Nanobody variants against mammalian ependymin-related protein 1

A strand phenylalanine, contacted by two loops of the starting nanobody, marked the binding site on mammalian ependymin-related protein 1 from Mollusca. Other aromatic rings and several charged side chains shared this surface.

Target sequence, possibly one domain of the protein: MKIVIIVLAMATVAWAQLPSPCITPLEMTFRANQYNHEDDIFNRYFIAYDAINKRQAIFEEENVIIPGRQFHEFLILNNENVMYDYNLKTKTCTKSIPRPWRNFAIPPNATFENEFSIGGPSEMVYAQEWSDRIPFRQREMWLGVFSLKDCYPIREVVIANSNITQTITTNFYDIVQGITNPDDFIPPTECLNAEWAKPSRYFY

Starting nanobody: QLQLVESGGGLVQAGGSMRLSCAASRNVFLDEVGWHRQAPGKQRELVAKILFESIDYADSVKGRFTISRDNTKNTVYLQMNSLKVEDTAVYYCAADDLSHHKLYWGQGTQVTVSS

Predicted starting complex, target first:
């Protein structure tokens, strides 16, 4: 008498899934341009971002479309509980308490909006678009575009709801993986004697 | 540390053009990078400087010289057009880390403009 054993393969995934938010790099160095729509201010940035050590060095060229632009260095050292604001022109430095550290990332409950290519048929990058709508972000509206393969930022639109509603568009470019110069995290010399002050702006 | 290496100098006829290059050992977008020149028996003088996207020129070279930067190559350029005999000098690249007050120099490249 032969015993036949039938092994049933487990049915795999029966669910069509929306894409999950990709994980942005923990270390990157990049340039950006940013437009504040309400204040009509166009800024350029160079940023060293290090989520591992919870630090950012943000080099700002403020309001670049008019003469007499200002240059700032914002150095955020969350493990030291300090943010420096250094004006490169006046050589003055103040310090403040940074906001709590948050990785630059697609929010985990963000809405998947679209997937597309950027550029022409012979020079394209595939990307995904995400949004974070009320109420999760306390009435913030956020829209982000990230490269599909490696999750680098391409564009972001943020509406802050603290004191006023401002629409800020940021375009990201010249992205390098990792930290290109660790000395970017050394406070400017004049910051040794920095006084406490309200920061001129916050960064998210 | 930061190392700067100039290249592209040489002999050129008056009215001609030449492009100098300053190769940096790291990204210098955050440094105030300048071209300086020193003629024999003269003091070193600023020719052009770039910080972020902000550019300044000496009056003697405005309209003839153009400074530019390629961040992917860590290189700063000086395009020199309509060259004059008085442009003859050793040209130096300098980078000034304004946040930490550290100034770095290259070894220089000779530019000779013949009449």
């Amino acid at each position: 008498m032969k015993i036949v054993i039938i092994v049933l393969a487990m049915a795999t995934v029966a669910w069509a899934q929306l894409p999950s938010p990709c994980i942005t790099p923990l270390e990157m160095t990049f340039r950006a341009n940013q437009y504040n729509h309400e204040d009509d201010i166009f800024n350029r940035y160079f940023i060293a971002y290090d989520a591992i050590n919870k630090r950012q060095a943000i080099f700002e060229e403020e309001n670049v479309i008019i003469p007499g632009r200002q240059f700032h260095e914002f150095l955020i050292l969350n493990n030291e509980n300090v943010m420096y604001d250094y004006n490169l022109k006046t050589k003055t430095c103040t310090k403040s308490i940074p906001r709590p550290w948050r990785n630059f990332a697609i929010p985990p409950n963000a809405t998947f909006e679209n997937e597309f290519s950027i550029g022409g048929p012979s020079e394209m990058v595939y990307a995904q678009e995400w949004s974070d709508r009320i109420p999760f972000r306390q009435r913030e509206m956020w829209l982000g575009v990230f490269s599909l393969k490696d999750c680098y930022p391409i564009r972001e639109v943020v509406i802050a709801n603290s004191n006023i509603t401002q629409t800020i568009t940021t375009n990201f470019y010249d992205i390098v993986q990792g930290i290109t110069n660790p000395d970017d995290f050394i406070p400017p010399t004049e910051c040794l004697n920095a006084e406490w002050a309200k920061p001129s702006r916050y960064f998210y | 540390q930061l190392q700067l290496v100039e290249s592209g100098g040489g002999l050129v006829q008056a009215g001609g053009s030449m492009r100098l290059s300053c190769a940096a050992s790291r990204n210098v977008f955050l440094d105030e990078v300048g071209w300086h020149r020193q003629a024999p028996g003269k003091q070193r003088e600023l020719v052009a400087k770039i910080l972020f996207e902000s550019i300044d020129y000496a009056d003697s070279v405005k309209g003839r010289f153009t400074i530019s930067r390629d961040n992917t190559k860590n290189t700063v350029y000086l395009q020199m057009n309509s060259l004059k005999v008085e442009d003859t000098a050793v040209y130096y690249c300098a980078a000034d880390d304004l946040s930490h007050h550290k100034l770095y120099w290259g070894q220089g490249t000779q530019v000779t403009v013949s009449s």

Every structure and binding outcome here came from computation, and none was measured in an experiment. Numbering ran sequentially along each chain, without an antibody scheme. Mutated positions always belonged to the binder, and their contact partners to the target. Each candidate was built from, and compared with, the best design so far, called the reference.

1. R to M at position 26 was paired with F to I at position 52. In CDR1, R26 had only grazed target N181, while F52 in CDR2 had rested against F59, E61 and F71. The result was a predicted loss, and the starting design stayed the reference. No reliable complex emerged, although a short, branched isoleucine may have filled the ring's space poorly.

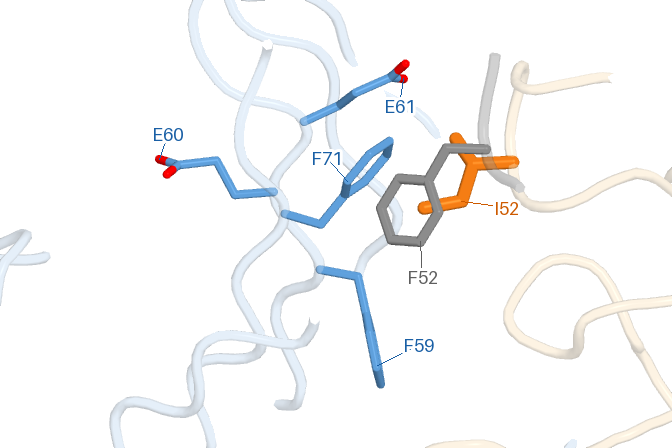
F to I at position 52 near target F59, E61 and F71, with the old side chain gray, the new one orange and target residues blue. Each close-up shows one of several predicted models, with close polar atoms joined by dashes; the text goes by what most predictions agree on, which may be fewer bonds.

2. This candidate carried F to Y at position 29 and F to M at position 52. F29 in CDR1 had lain against target R31 and F46, and F52 against F59, E61 and F71. By the model it was more likely to bind, and it became the reference. Y29 kept both contacts and added a hydrogen bond to R31, while M52 exchanged F71 for Y45. The new hydroxyl, the flexible methionine or both may have helped.

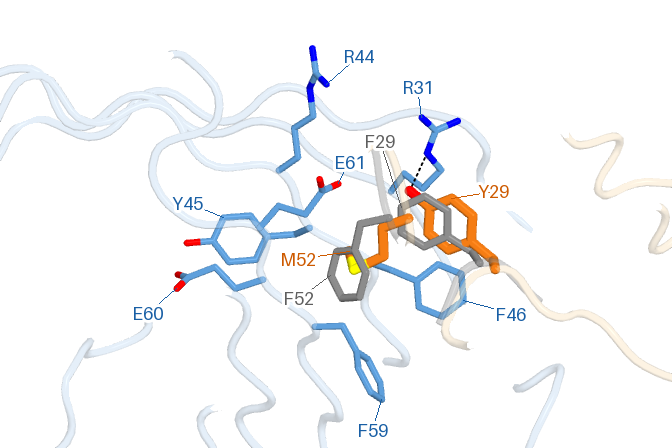
F to M at position 52 and F to Y at position 29, with target R31, Y45, F46 and F59.

3. M to K at position 52 came with H to F at position 100. M52 had touched target Y45, F59 and E61, and H100 in CDR3 had hydrogen-bonded to the backbone of I186 and P187. A large predicted loss followed, with no dependable placement of the binder. Lysine probably put charge among aromatic rings, and phenylalanine's side chain could not supply histidine's hydrogen bonds.

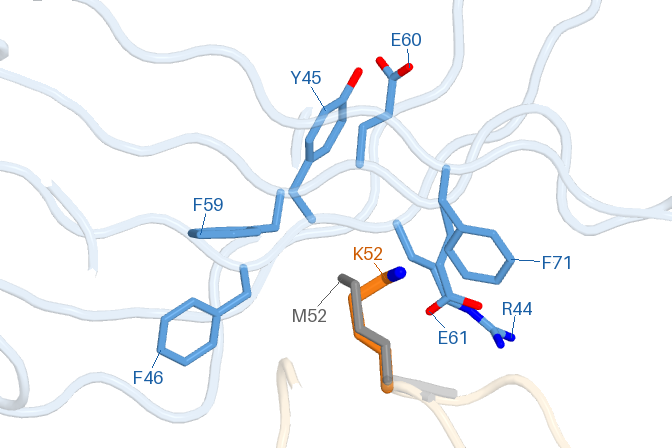
M to K at position 52, overlaid on the reference pose near target Y45, F59 and E61.

4. The mutations were E to Y at position 53 and H to M at position 100. E53 in CDR2 had formed a salt bridge with target R31, and H100 had bonded to the backbone of I186 and P187. The model made this candidate far less likely to bind and left its position uncertain. Removing polar interactions from two loops at once was a plausible cause.

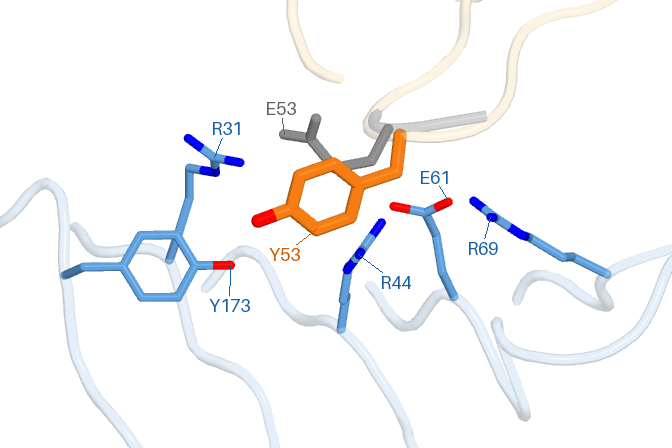
E to Y at position 53, overlaid on the reference pose near target R31, R44 and E61.

5. L to E at position 30, L to D at position 98 and H to Q at position 100 were combined. L30 in CDR1 had contacted target F46 and F59, L98 in CDR3 had met L88, and H100 had engaged I186 through P188. The predicted loss was large. No trustworthy structure resulted, but carboxylates were presumably costly to bury against the leucines' nonpolar partners.

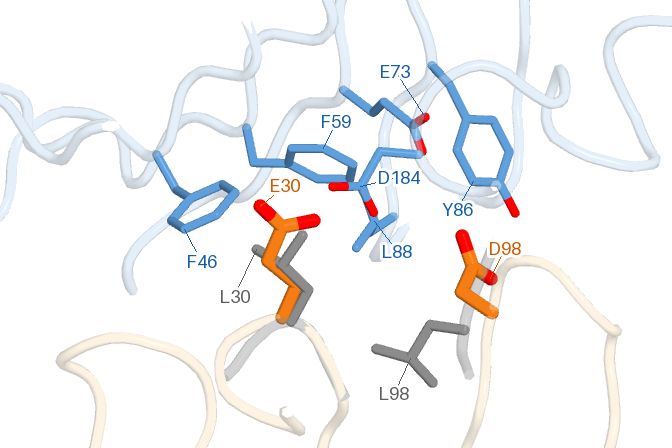
L to E at position 30 and L to D at position 98, overlaid on the reference pose near target F46, F59 and L88.

6. Y to F at position 29 joined E to S at position 53 and S to R at position 99. Y29 and E53 had both made polar contacts with target R31, while S99 in CDR3 had hydrogen-bonded to E73 and the T189 backbone. A predicted gain made this the reference. F29 lacked the bond to R31, but S53 hydrogen-bonded to R44 and E61, and R99 formed salt bridges with E73 and D183. Binder E32 also paired with target K89. The new polar contacts may have outweighed those lost, though no single mutation could be credited.

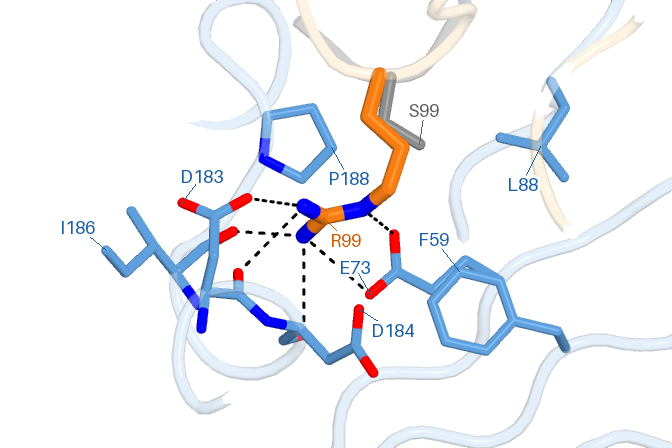
S to R at position 99, with target E73, D183, D184 and I186.

7. F to V at position 29 accompanied S to K at position 53. F29 had covered target R31 and F46, and S53 had bonded to R44 and E61. Binding became far less likely by the model, which settled on no clear arrangement. Valine may have been too short, and lysine may have been repelled by the target's nearby arginines.

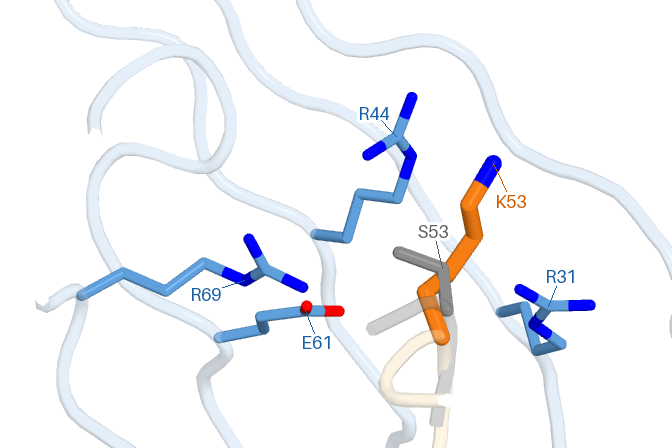
S to K at position 53, with target R31, R44, E61 and R69.

8. Within CDR2, L to F at position 51 was paired with S to G at position 54. Both old residues had touched target F71, and S54 had also hydrogen-bonded to E61 and R69. The pair gave a predicted loss. F51 reached L88 as well as F71, but G54 scarcely met the target, and binder E32 lost its salt bridge to K89. Extra nonpolar contact apparently did not repay the missing polar bonds.

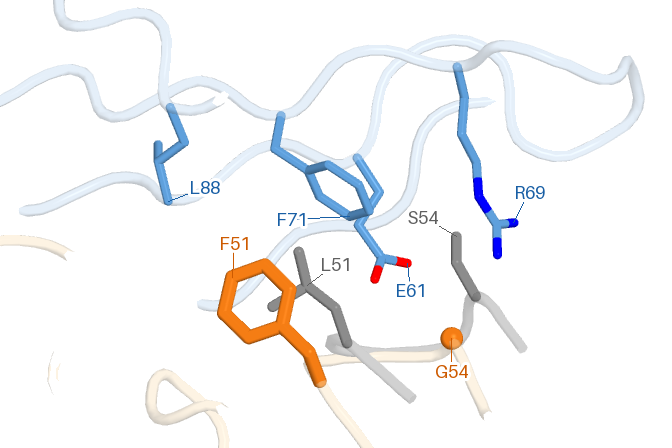
S to G at position 54 and L to F at position 51, with target E61, R69, F71 and L88.

9. This candidate combined L to V at position 30 with R to S at position 99. L30 had leaned on target F46 and F59, and R99 had bridged to E73 and D183. It was more likely to bind, by the model, and replaced the reference. V30 kept both aromatic partners, S99 hydrogen-bonded to E73, and binder H100 regained its bond to the target I186 backbone. Smaller side chains may have let the loops settle better despite the lost salt bridges.

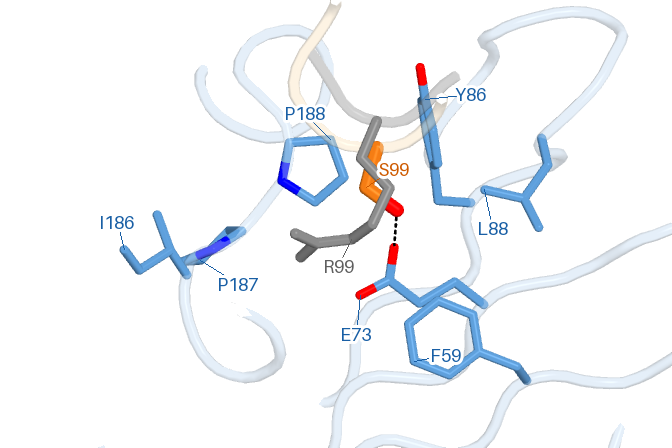
R to S at position 99, with target E73, I186 and P188.

10. F to M at position 29 came with M to L at position 52. F29 had contacted target R31 and F46, and M52 had lain along Y45, F59, E60 and E61. The outcome was a predicted loss. M29 retained the same partners, whereas L52 gave up Y45 and E60 and touched F71. Either the missing ring or leucine's different reach could have been responsible.

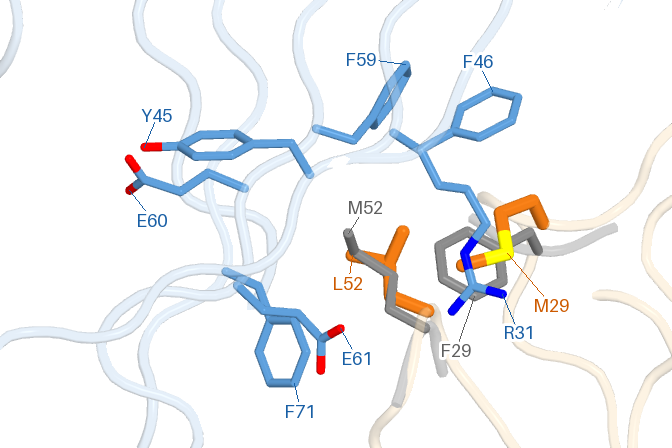
M to L at position 52 and F to M at position 29, with target R31, Y45, F46 and F71.

11. The mutations were R to T at position 26, V to M at position 30 and S to L at position 99. R26 had brushed target N181, V30 had touched F46 and F59, and S99 had bonded to E73. The model rated the candidate less likely to bind. All three new residues found additional partners, but position 99 lost its hydrogen bond and binder E32 its salt bridge. Leucine against the charged target E73 may have been unfavorable.

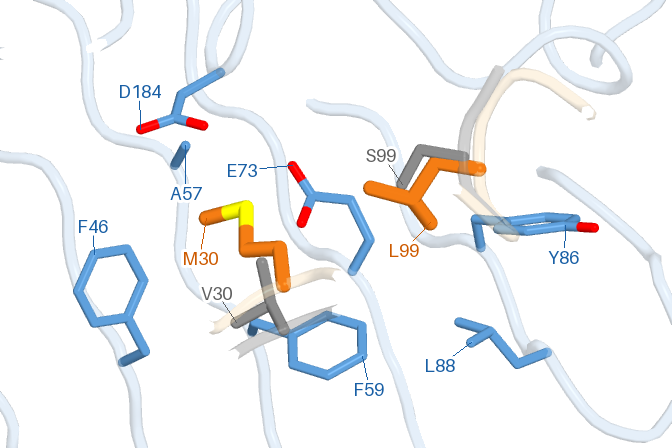
S to L at position 99 and V to M at position 30, with target F46, F59, E73 and Y86.

12. L to A at position 51 was combined with H to Q at position 101. L51 had rested on target F71, while H101 in CDR3 had touched K91 and hydrogen-bonded to E190. A large predicted loss resulted, without a credible bound structure. Alanine probably left F71 less covered, though glutamine's share could not be separated.

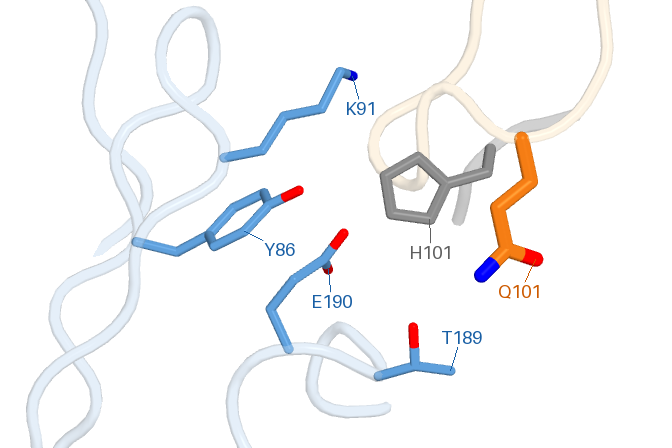
H to Q at position 101, overlaid on the reference pose near target K91, T189 and E190.

13. M to H at position 52 accompanied H to S at position 101. M52 had contacted target Y45 and F59 through E61, and H101 had met K91 and E190. By the model, the candidate was far less likely to bind, and its placement was unresolved. A rigid, polar histidine may have fitted methionine's space badly, and serine may have fallen short of E190.

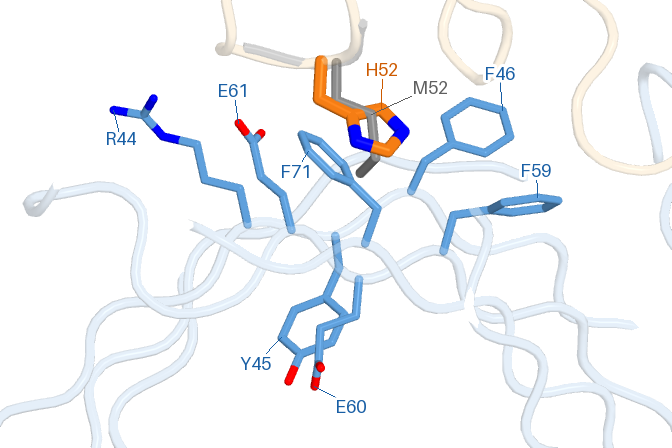
M to H at position 52, overlaid on the reference pose near target Y45, F59 and E61.

14. R to L at position 26 was paired with M to H at position 52. R26 had made marginal contact with target N181, and M52 had sat against Y45 and F59 through E61. The predicted loss was again large, with no reliable geometry. Its recurrence cast suspicion on H52, although neither candidate isolated that mutation.

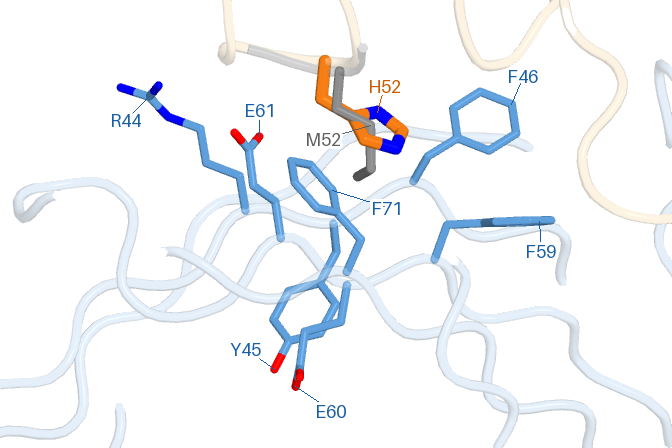
M to H at position 52, overlaid on the reference pose beside target Y45, E60 and F71.

15. H to T at position 100 was the only mutation. H100 had hydrogen-bonded to the backbone of target I186. This alone produced a large predicted loss, and the binder could not be placed with confidence. Threonine's hydroxyl probably lacked the reach of the histidine ring, which suggested that replacing H100 had also hurt candidates 3, 4 and 5.

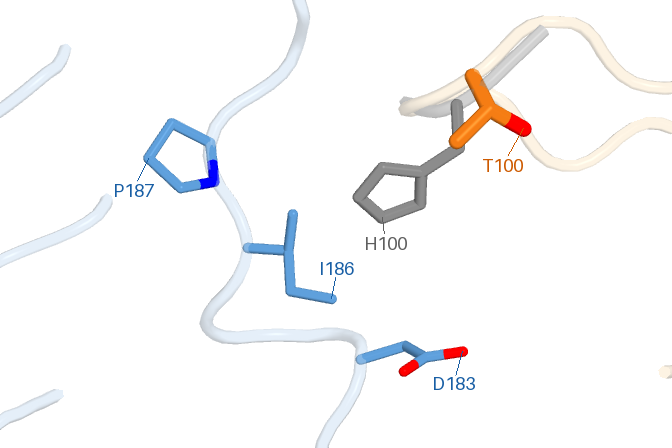
H to T at position 100, overlaid on the reference pose near target D183, I186 and P187.

16. R to H at position 26 came with L to W at position 51. R26 had skimmed target N181, and L51 had pressed on F71. The model judged binding far less likely. H26 gained a hydrogen bond to N181 and W51 still met F71, but binder E32 lost target K89 and binder M52 lost target Y45. The bulky indole may have displaced neighboring contacts.

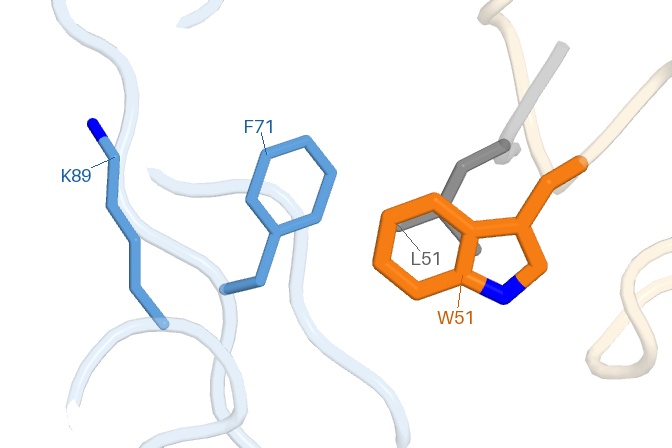
L to W at position 51, with target F71 and K89.

17. V to F at position 30 was tested alone. V30 had nestled against target F46 and F59. A large predicted loss followed. F30 kept F59 but left F46 for E73 and L88, while binder E32 lost its salt bridge and binder S54 lost target F71. The ring was probably too large to fit without shifting the interface.

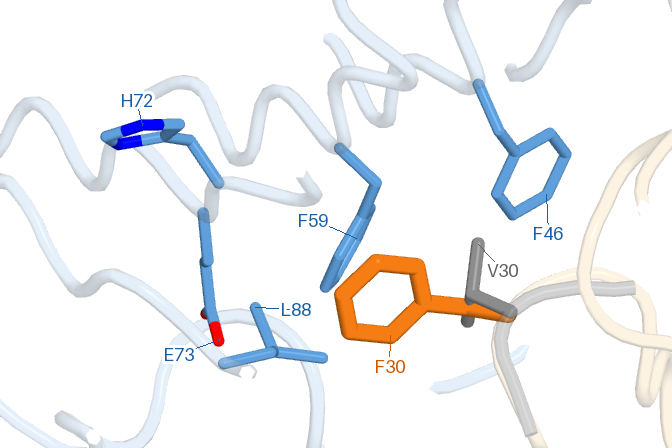
V to F at position 30, with target F46, F59, E73 and L88.

18. F to Y at position 29 was tested alone. F29 had lain against target R31 and F46. The mutation brought a predicted gain and was carried into the reference. Y29 preserved both contacts and added a hydrogen bond to R31, the likely source of the benefit.

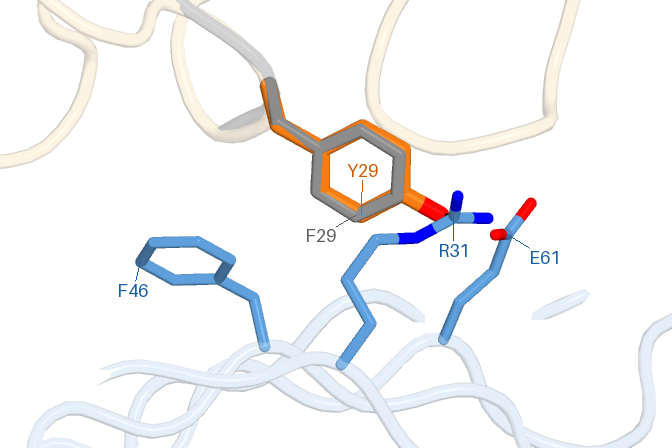
F to Y at position 29, with target R31, F46 and E61.

Candidate 18 was the best overall and, by the model, far more likely to bind than the start, with a confidently predicted interface. It carried F to Y at position 29, L to V at position 30, F to M at position 52 and E to S at position 53.

Final nanobody: QLQLVESGGGLVQAGGSMRLSCAASRNVYVDEVGWHRQAPGKQRELVAKILMSSIDYADSVKGRFTISRDNTKNTVYLQMNSLKVEDTAVYYCAADDLSHHKLYWGQGTQVTVSS

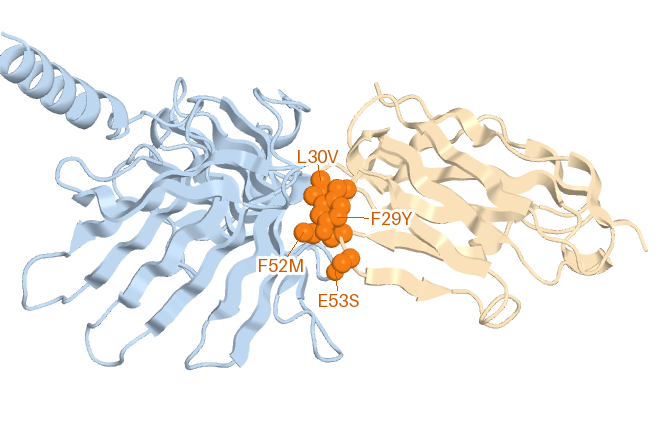
The final complex, with the target pale blue, the binder pale orange and side chains that differ from the start as orange spheres.

The predictions favored modest nonpolar side chains against the target's aromatic strands: valine at binder position 30 against F46 and F59, leucine at 51 against F71, and flexible methionine at 52 reaching Y45 and F59. Around these they favored hydrogen bonding, with tyrosine at 29 for R31, serines at 53 and 54 beside E61, serine at 99 for E73, and histidines at 100 and 101 for the I186 backbone and E190.

Single mutations gave the clearest guidance, favoring tyrosine over phenylalanine at 29, valine over phenylalanine at 30 and histidine over threonine at 100. Combined mutations argued more tentatively against charge at 30, 52 or 98, histidine at 52, lysine at 53, and either large rings or alanine at 51. Overall, the predictions favored side chains sized to their space, which left neighboring polar contacts intact.